The starting design is a 90-residue minibinder for SixA, a phosphohistidine phosphatase from Pseudomonadota. It lays its third helix against the target and reaches into a basic pocket with its C-terminal loop. All structures and outcomes here are computed, not measured.

Target: MQLVLVQHGQAVPKDQDPSRPLTDTGRRDADALASFLGRAEAVPPTVWHSGKPRARQTAETLSVGNAAAARDGLGPSDDVEPVAAELAERQSDLMIVGHQPFLGRLASRLLTGDPAGMTVAFEPGSAVGLDRTDEGWALAWMVRPGLFTRG

Starting binder: SSLVERIYAMDHAGQREALRELYDRLQRATSPREKMYLSNVLFSVISKAQRKAVEGSADEAAARRLLAFTDEILRYLNKNYSDDGDPGDQ

Structure prediction before any mutation:
């Protein structure tokens, strides 16, 4: 089972727009990530997002067809345990588009058993690939916008 | 067992006392590594404690005091350590 964790692209500051949609940079980074993951055939057929505009917009850019869906419990400060428990039993591949510090805490919880056991340096537009095997969770790859938005 | 698990196992009053100590440490911390660790611990414990306290408790007064204090800490964490916060918002 493959899990892809994506931090939404750069978003407008709250004092400029309280709904915090993607900036032009955030949209370009999401487009670049979509192209990269598409060429790698690394986009899971199911995509969850937090429902916040910045996460939804990113998820819609990354998903194939109308596969993106809002799920409760994916907000920045939400408890990672309900999602971790669901993922332990899930059979199909999944992408979650969300926020820090939730995604870093979730990745740490899956990889180490402790949501504070390690640091995963997410930034807007980054993605992490995790595999669940018979031996547990393994980090497969990580990409950041700087790896494919330069040049 | 992890610190998050040990604090989560405490009763509501014990959790509030442990959270106060960690919150005070975070506010005094100068090392980026210590700040990241303490904020992740606080986020992780608060998220679980709030969900459990809302689901029901034999000691409702202790649960209410814990929820009020965790709300205070969470506002600080969201402003300084979360995607929901934006240092430029202030």
């Amino acid at each position: 089972m493959q899990l892809v964790l994506v931090q939404h692209g750069q978003a407008v500051p709250k004092d400029q727009d309280p709904s915090r949609p993607l900036t032009d940079t955030g949209r370009r980074d999401a487009d670049a990530l979509a192209s990269f993951l598409g060429r790698a055939e690394a986009v899971p057929p199911t995509v969850w997002h937090s429902g916040k505009p910045r996460a939804r917009q990113t998820a819609e850019t990354l998903s194939v067809g109308n596969a993106a869906a809002a799920r409760d419990g994916l907000g920045p400060s939400d408890d990672v345990e309900p999602v971790a428990a669901e993922l332990a039993e899930r059979q199909s591949d999944l992408m979650i588009v969300g926020h820090q510090p939730f995604l870093g805490r979730l990745a740490s919880r899956l990889l180490t058993g402790d949501p504070a056991g390690m640091t995963v340096a997410f930034e807007p537009g980054s993605a992490v690939g995790l595999d669940r095997t018979d031996e547990g969770w393994a980090l497969a790859w990580m990409v950041r916008p700087g790896l494919f938005t330069r040049g | 067992s992890s610190l998050v698990e040990r604090i989560y196992a405490m009763d509501h009053a014990g959790q509030r006392e442990a959270l106060r100590e960690l919150y005070d440490r975070l506010q005094r911390a100068t090392s980026p590594r210590e700040k990241m660790y303490l904020s992740n611990v606080l986020f992780s414990v608060i998220s679980k404690a709030q969900r459990k306290a809302v689901e029901g408790s034999a000691d409702e007064a202790a649960a209410r005091r814990l929820l009020a204090f965790t709300d205070e800490i969470l506002r600080y964490l969201n402003k300084n350590y979360s995607d929901d916060g934006d240092p430029g918002d202030q």

On that helix, binder Phe43 rests against target Ser77, Pro101 and Arg105, while binder Arg51 forms a salt bridge with target Asp79. In the loop, binder Asp83 hydrogen-bonds to target His8 and His99 and pairs with target Arg20 and Arg54. Binder Asp84 pairs with target Lys52 and Arg54. Each trial alters the current lead, the best binder so far.

## Trial 1

Problem: Does predicted binding get worse or better with Met36→Ser and Phe43→His?

Solution: Much worse, and no reliable pose emerges. Met36 only grazes target Thr119, whereas Phe43 is well packed. A smaller, more polar ring may suit that site poorly, but this pair cannot assign blame.

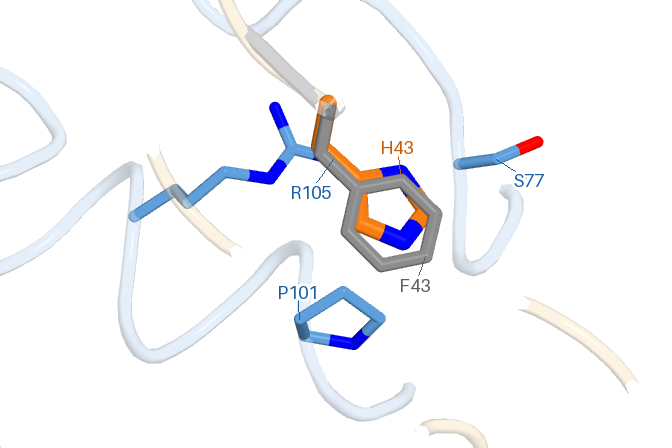
Phe43→His overlaid on the earlier pose, with the old side chain gray, the new one orange, and target Ser77, Pro101 and Arg105 blue. Here and below, any dashes link polar atoms that lie close in one sampled model; only those that persist from model to model count as bonds in the text.

## Trial 2

Problem: Does Ser47→Gly enhance predicted binding?

Solution: No, it reduces it, leaving the pose uncertain. Ser47 hydrogen-bonds to the backbone of target Ser77 and lies against target Asp79. Glycine has no side chain to offer and may also loosen the helix.

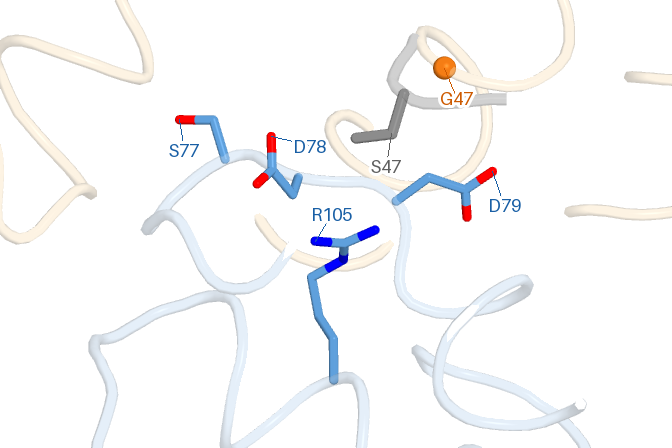
Ser47→Gly near target Ser77, Asp78, Asp79 and Arg105.

## Trial 3

Problem: Would Ser82→Glu be an upgrade for predicted binding?

Solution: No, a large downgrade, with no dependable pose. Ser82 brushes target Pro76, Gln100 and Pro101. A longer, charged side chain may crowd the approach of neighboring binder Asp83.

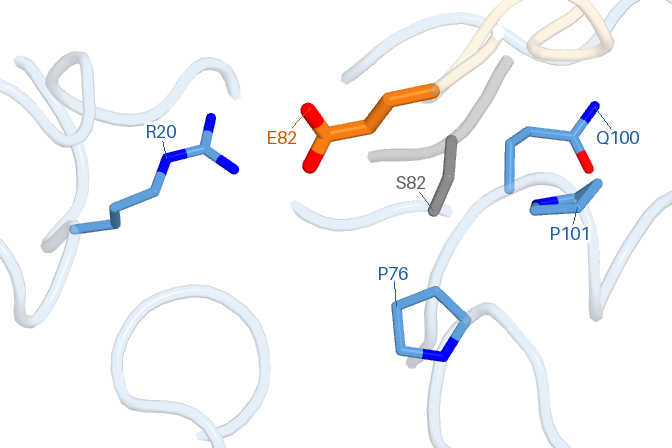
Ser82→Glu overlaid on the earlier pose near target Arg20, Pro76, Gln100 and Pro101.

## Trial 4

Problem: How is modelled binding affected by Asn40→Trp and Asp84→Leu?

Solution: Very negatively, and the binder's placement becomes uncertain. Tryptophan adds bulk where Asn40 meets target Arg105 and Ala116, while leucine cannot form Asp84's salt bridges. Either could be responsible.

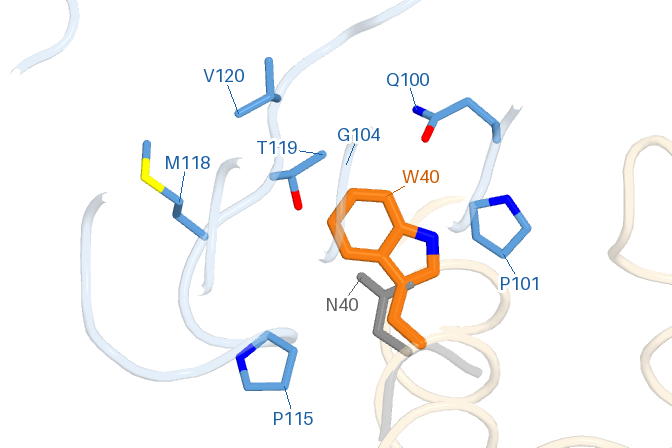
Asn40→Trp near target Pro101, Pro115, Met118 and Thr119.

## Trial 5

Problem: With Val41→Ala and Tyr81→Ile, would you expect a stronger or weaker binder?

Solution: Much weaker, in a prediction that settles on no trustworthy pose. Val41 only skims target Ala116, and Tyr81 target Pro101. Such light contacts hardly explain the loss, so the binder's own packing may suffer.

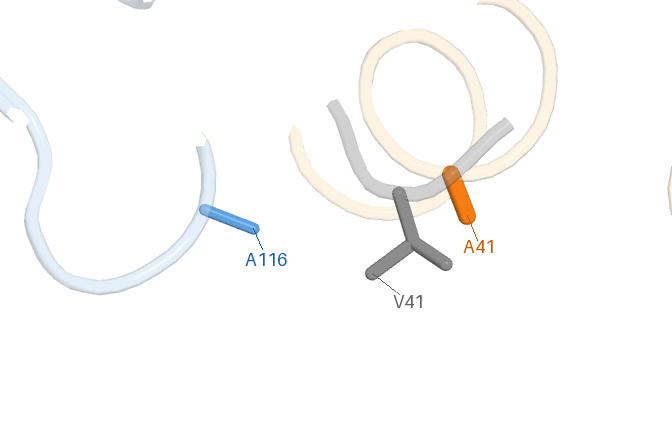
Val41→Ala beside target Ala116.

## Trial 6

Problem: Is the variant with Asn78→Val and Gly88→Ala predicted to bind more strongly or more weakly than the current lead?

Solution: More strongly, and both replacements carry forward. Valine grazes target Ser77 just as asparagine does, and position 88 has no lasting contact either way. Elsewhere, binder Ser44 gains a hydrogen bond to target Arg105, which may help, though neither replacement can be credited alone.

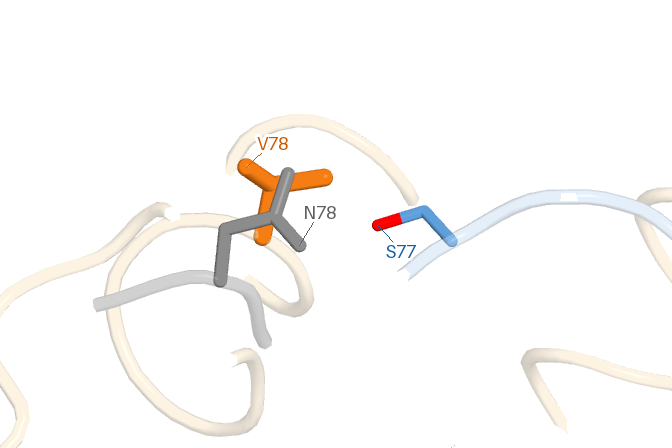
Asn78→Val beside target Ser77.

## Trial 7

Problem: Do Gln27→Arg and Ser47→Gly make computed binding worse or better?

Solution: Worse. Position 27 stays clear of the target, while glycine gives up Ser47's contact with target Asp79. Trial 2 makes glycine the likelier cause.

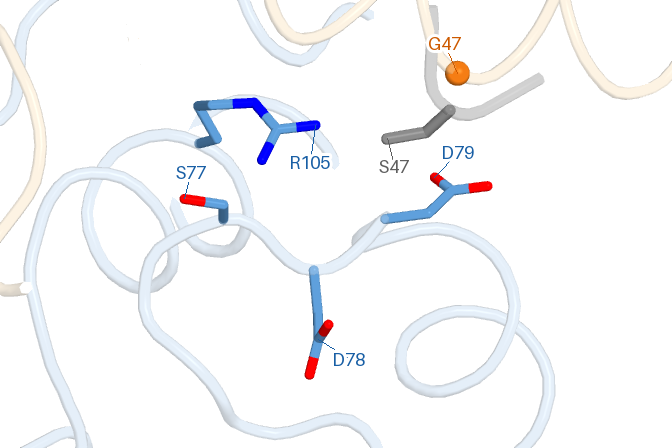
Ser47→Gly with target Ser77, Asp78, Asp79 and Arg105.

## Trial 8

Problem: Do Val54→Ala and Pro87→Gly enhance predicted binding?

Solution: No, it is essentially unaltered, and the current lead stays. Neither position holds a contact with the target before or after.

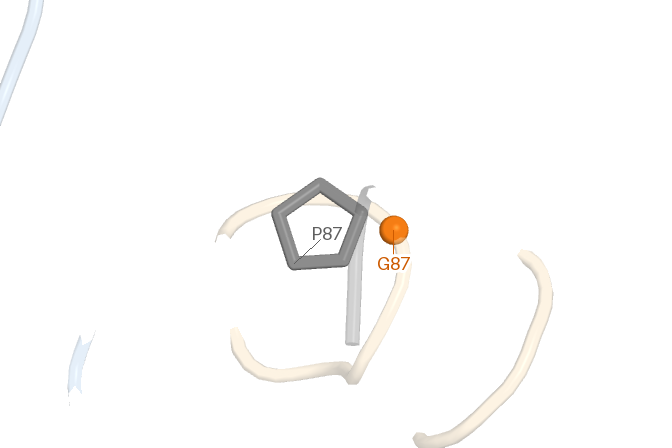
Pro87→Gly, with no target residue close enough to show.

## Trial 9

Problem: Suppose Glu5→Asp is swapped in. Is that a predicted upgrade?

Solution: No, more of a wash, so it is not kept. This first-helix position retains its negative charge, and neither side chain engages the target consistently.

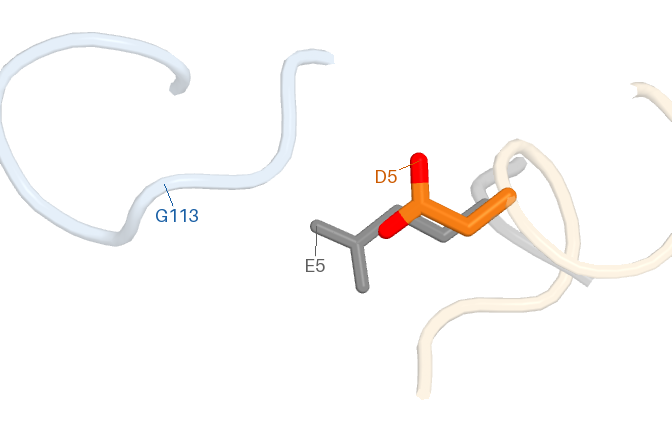
Glu5→Asp near target Gly113.

## Trial 10

Problem: How do Ser39→Ala and Arg64→Ala affect modelled binding?

Solution: Very negatively, with no credible pose. Ser39 on the third helix and Arg64 on the fourth both lack stable target contacts, so the interface offers no explanation. An effect on the binder's fold is possible.

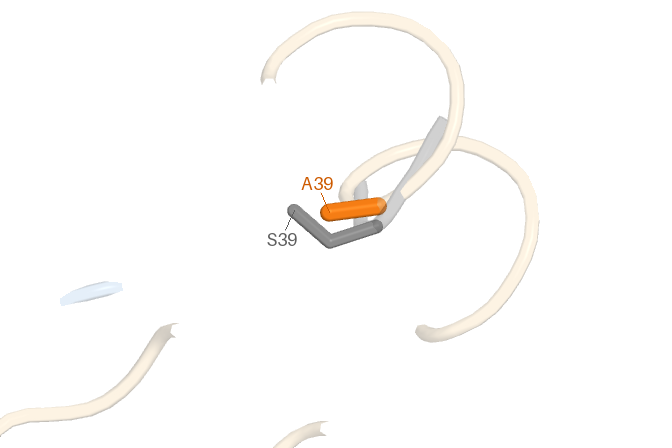
Ser39→Ala, with no target residue near enough to draw.

## Trial 11

Problem: Would Ser47→Gly with Ala53→Val give a stronger or weaker binder in the model?

Solution: Weaker. Position 47 goes from resting on target Asp79 to only brushing it, and position 53 remains off the interface. Glycine at 47 again accompanies a loss.

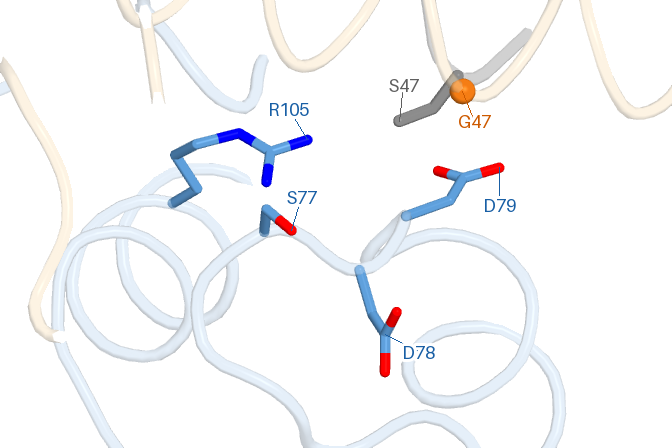
Ser47→Gly facing target Ser77, Asp78, Asp79 and Arg105.

## Trial 12

Problem: With Ser44→Leu and Val78→Ala, is the predicted binder stronger or weaker than the current lead?

Solution: Far weaker, and its pose is unresolved. Leucine cannot make Ser44's hydrogen bond to target Arg105 and may be too large beside target Pro115. Alanine also trims a side chain that grazes target Ser77, so the blame may be shared.

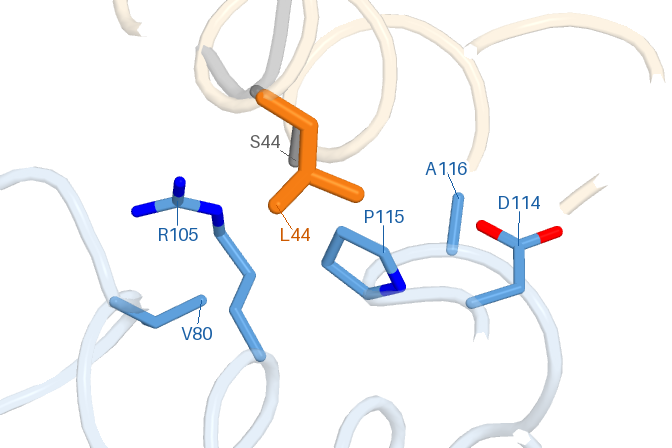
Ser44→Leu overlaid on the earlier pose near target Arg105, Asp114, Pro115 and Ala116.

## Trial 13

Problem: Is binding likely to get worse or better with Met36→Thr and Leu74→His?

Solution: Better, by prediction, and both join the current lead. Met36 lies against target Thr119, which the shorter threonine only skims. On the fourth helix, His74 just reaches target Ser77, where leucine has no regular contact. These small shifts do not clearly explain the gain.

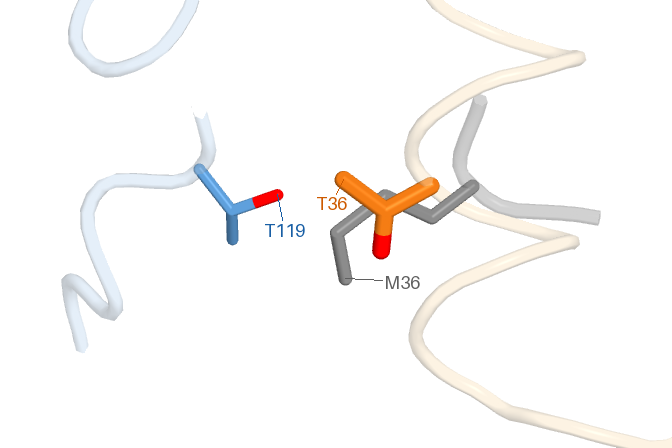
Met36→Thr beside target Thr119.

## Trial 14

Problem: Does Val4→Phe enhance computed binding?

Solution: No, it sharply reduces it. The ring presses against target Asp114, which valine only brushes, but binder Asp83 loses its packing against target His8. A bulky hydrophobic group is a poor partner for a carboxylate, and it may nudge the binder out of position.

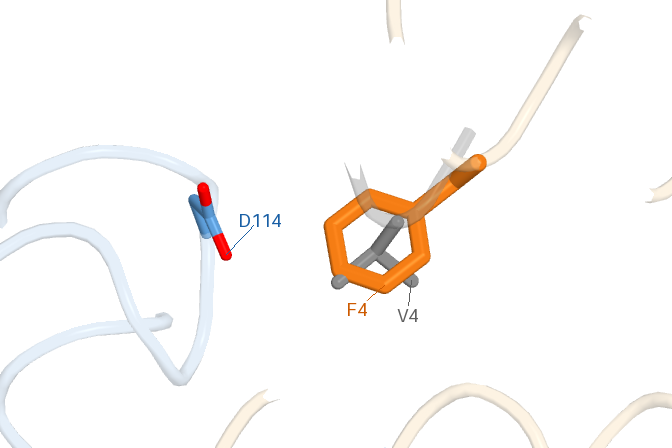
Val4→Phe beside target Asp114.

## Trial 15

Problem: Would Phe43→Lys with Asp83→Glu be a predicted upgrade?

Solution: No, a severe downgrade, without a convincing pose. Lysine replaces the packed ring with a positive charge near target Arg105. Glutamate keeps Asp83's charge, but its extra length may upset the hydrogen bonds to target His8 and His99. Their effects cannot be separated.

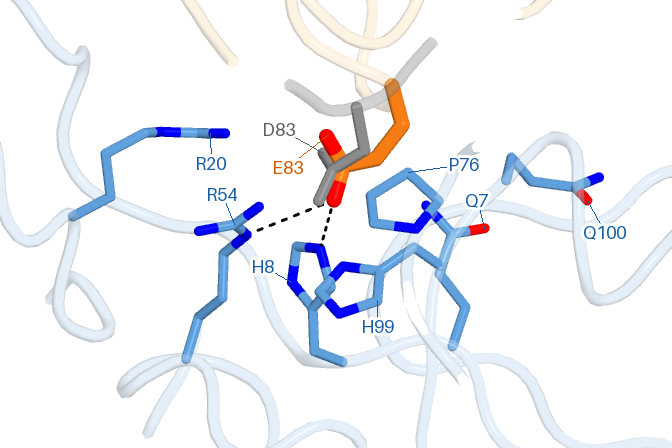
Asp83→Glu among target His8, Arg20, Arg54, His99 and Gln100.

## Trial 16

Problem: How is predicted binding affected by Ser2→Ala and Gly85→Val?

Solution: Very negatively, and the pose is in doubt. Alanine removes a hydroxyl where Ser2 meets target Asp114. Gly85 grazes target Lys14, and a branched valine could restrict the loop next to binder Asp84. Either may contribute.

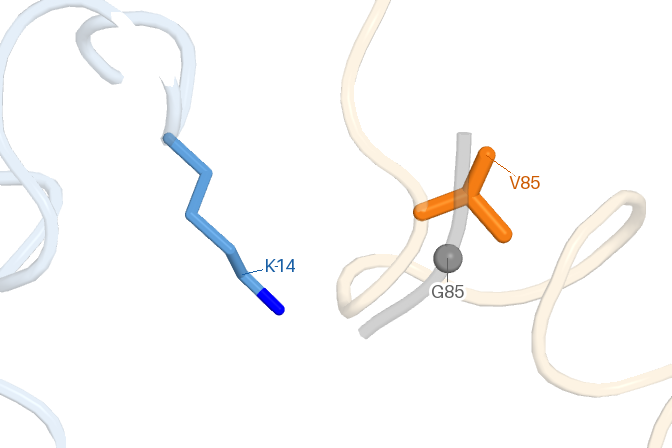
Gly85→Val beside target Lys14.

## Trial 17

Problem: If Phe43→His is made alone, would you expect a stronger or weaker binder?

Solution: Much weaker in the model. Histidine touches the same target residues, Ser77, Pro101 and Arg105, so the loss probably reflects chemistry. Phenylalanine's nonpolar ring should better suit the proline and the arginine's hydrocarbon stem. This replacement could also account for trial 1.

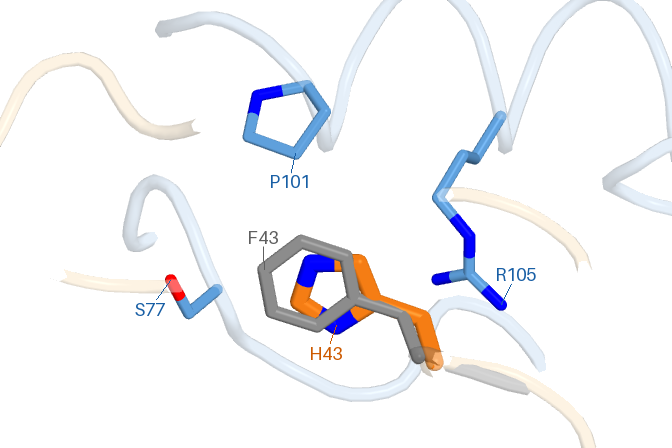
Phe43→His against target Ser77, Pro101 and Arg105.

## Trial 18

Problem: Does Ser39→Ala alone give a stronger or weaker predicted binder than the current lead?

Solution: A far stronger one, and it is kept. Neither side chain has a lasting target contact. Elsewhere, binder Arg51 gains contact with target Pro82, while binder Ser44 loses its hydrogen bond to target Arg105. Alanine favors helices and may steady this one. That points to Arg64→Ala as the trouble in trial 10, although the lead has since changed.

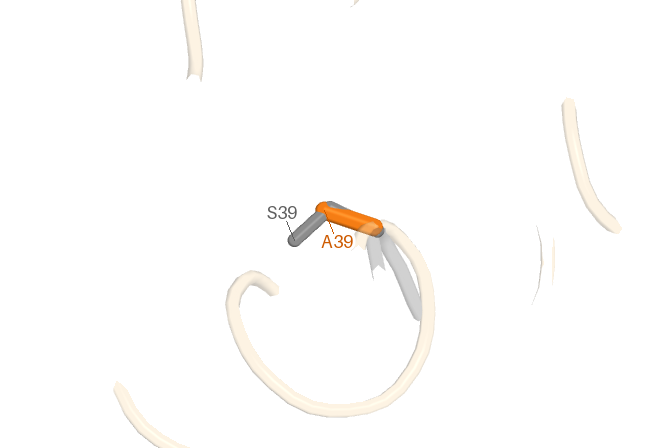
Ser39→Ala, with no target residue within drawing range.

## The resulting design

The best design carries Met36→Thr, Ser39→Ala, Leu74→His, Asn78→Val and Gly88→Ala. It is predicted to bind far better than the start, with a confidently modelled interface.

Final binder: SSLVERIYAMDHAGQREALRELYDRLQRATSPREKTYLANVLFSVISKAQRKAVEGSADEAAARRLLAFTDEIHRYLVKNYSDDGDPADQ

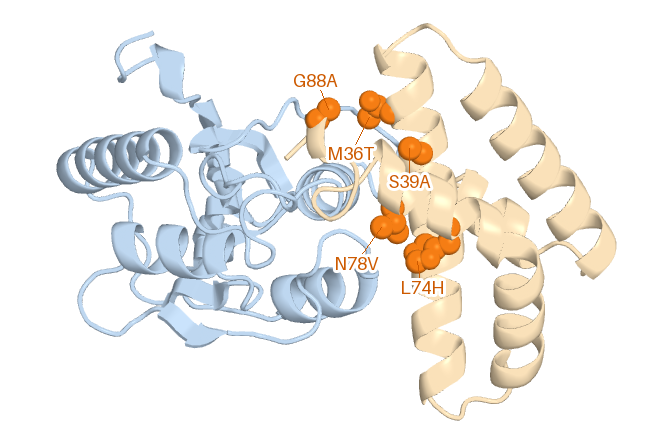
The final complex, with the target pale blue, the binder pale orange and the side chains that differ from the start as orange spheres.

## What SixA wants from a binder

The predictions favor an acidic loop in the target's basic pocket: binder Asp83 with target His8, Arg20, Arg54 and His99, and binder Asp84 with target Lys52 and Arg54. This rests mainly on their contacts, since neither aspartate is replaced alone.

Along the third helix, they favor a nonpolar aromatic ring at binder position 43, against target Pro101 and Arg105, and serine over glycine at 47. Binder Arg51 supplies a positive charge for target Asp79, while the compact, polar Asn40 and Ser44 fit against target Ala116 and Pro115, respectively.

Replacements to avoid include histidine at binder position 43, glutamate at 82 and phenylalanine at 4. Bulk at 40, 44 or 85 is suspect, though tested only in pairs. The predicted gains come from leaving the main contacts in place and adjusting their surroundings, most clearly with alanine at 39.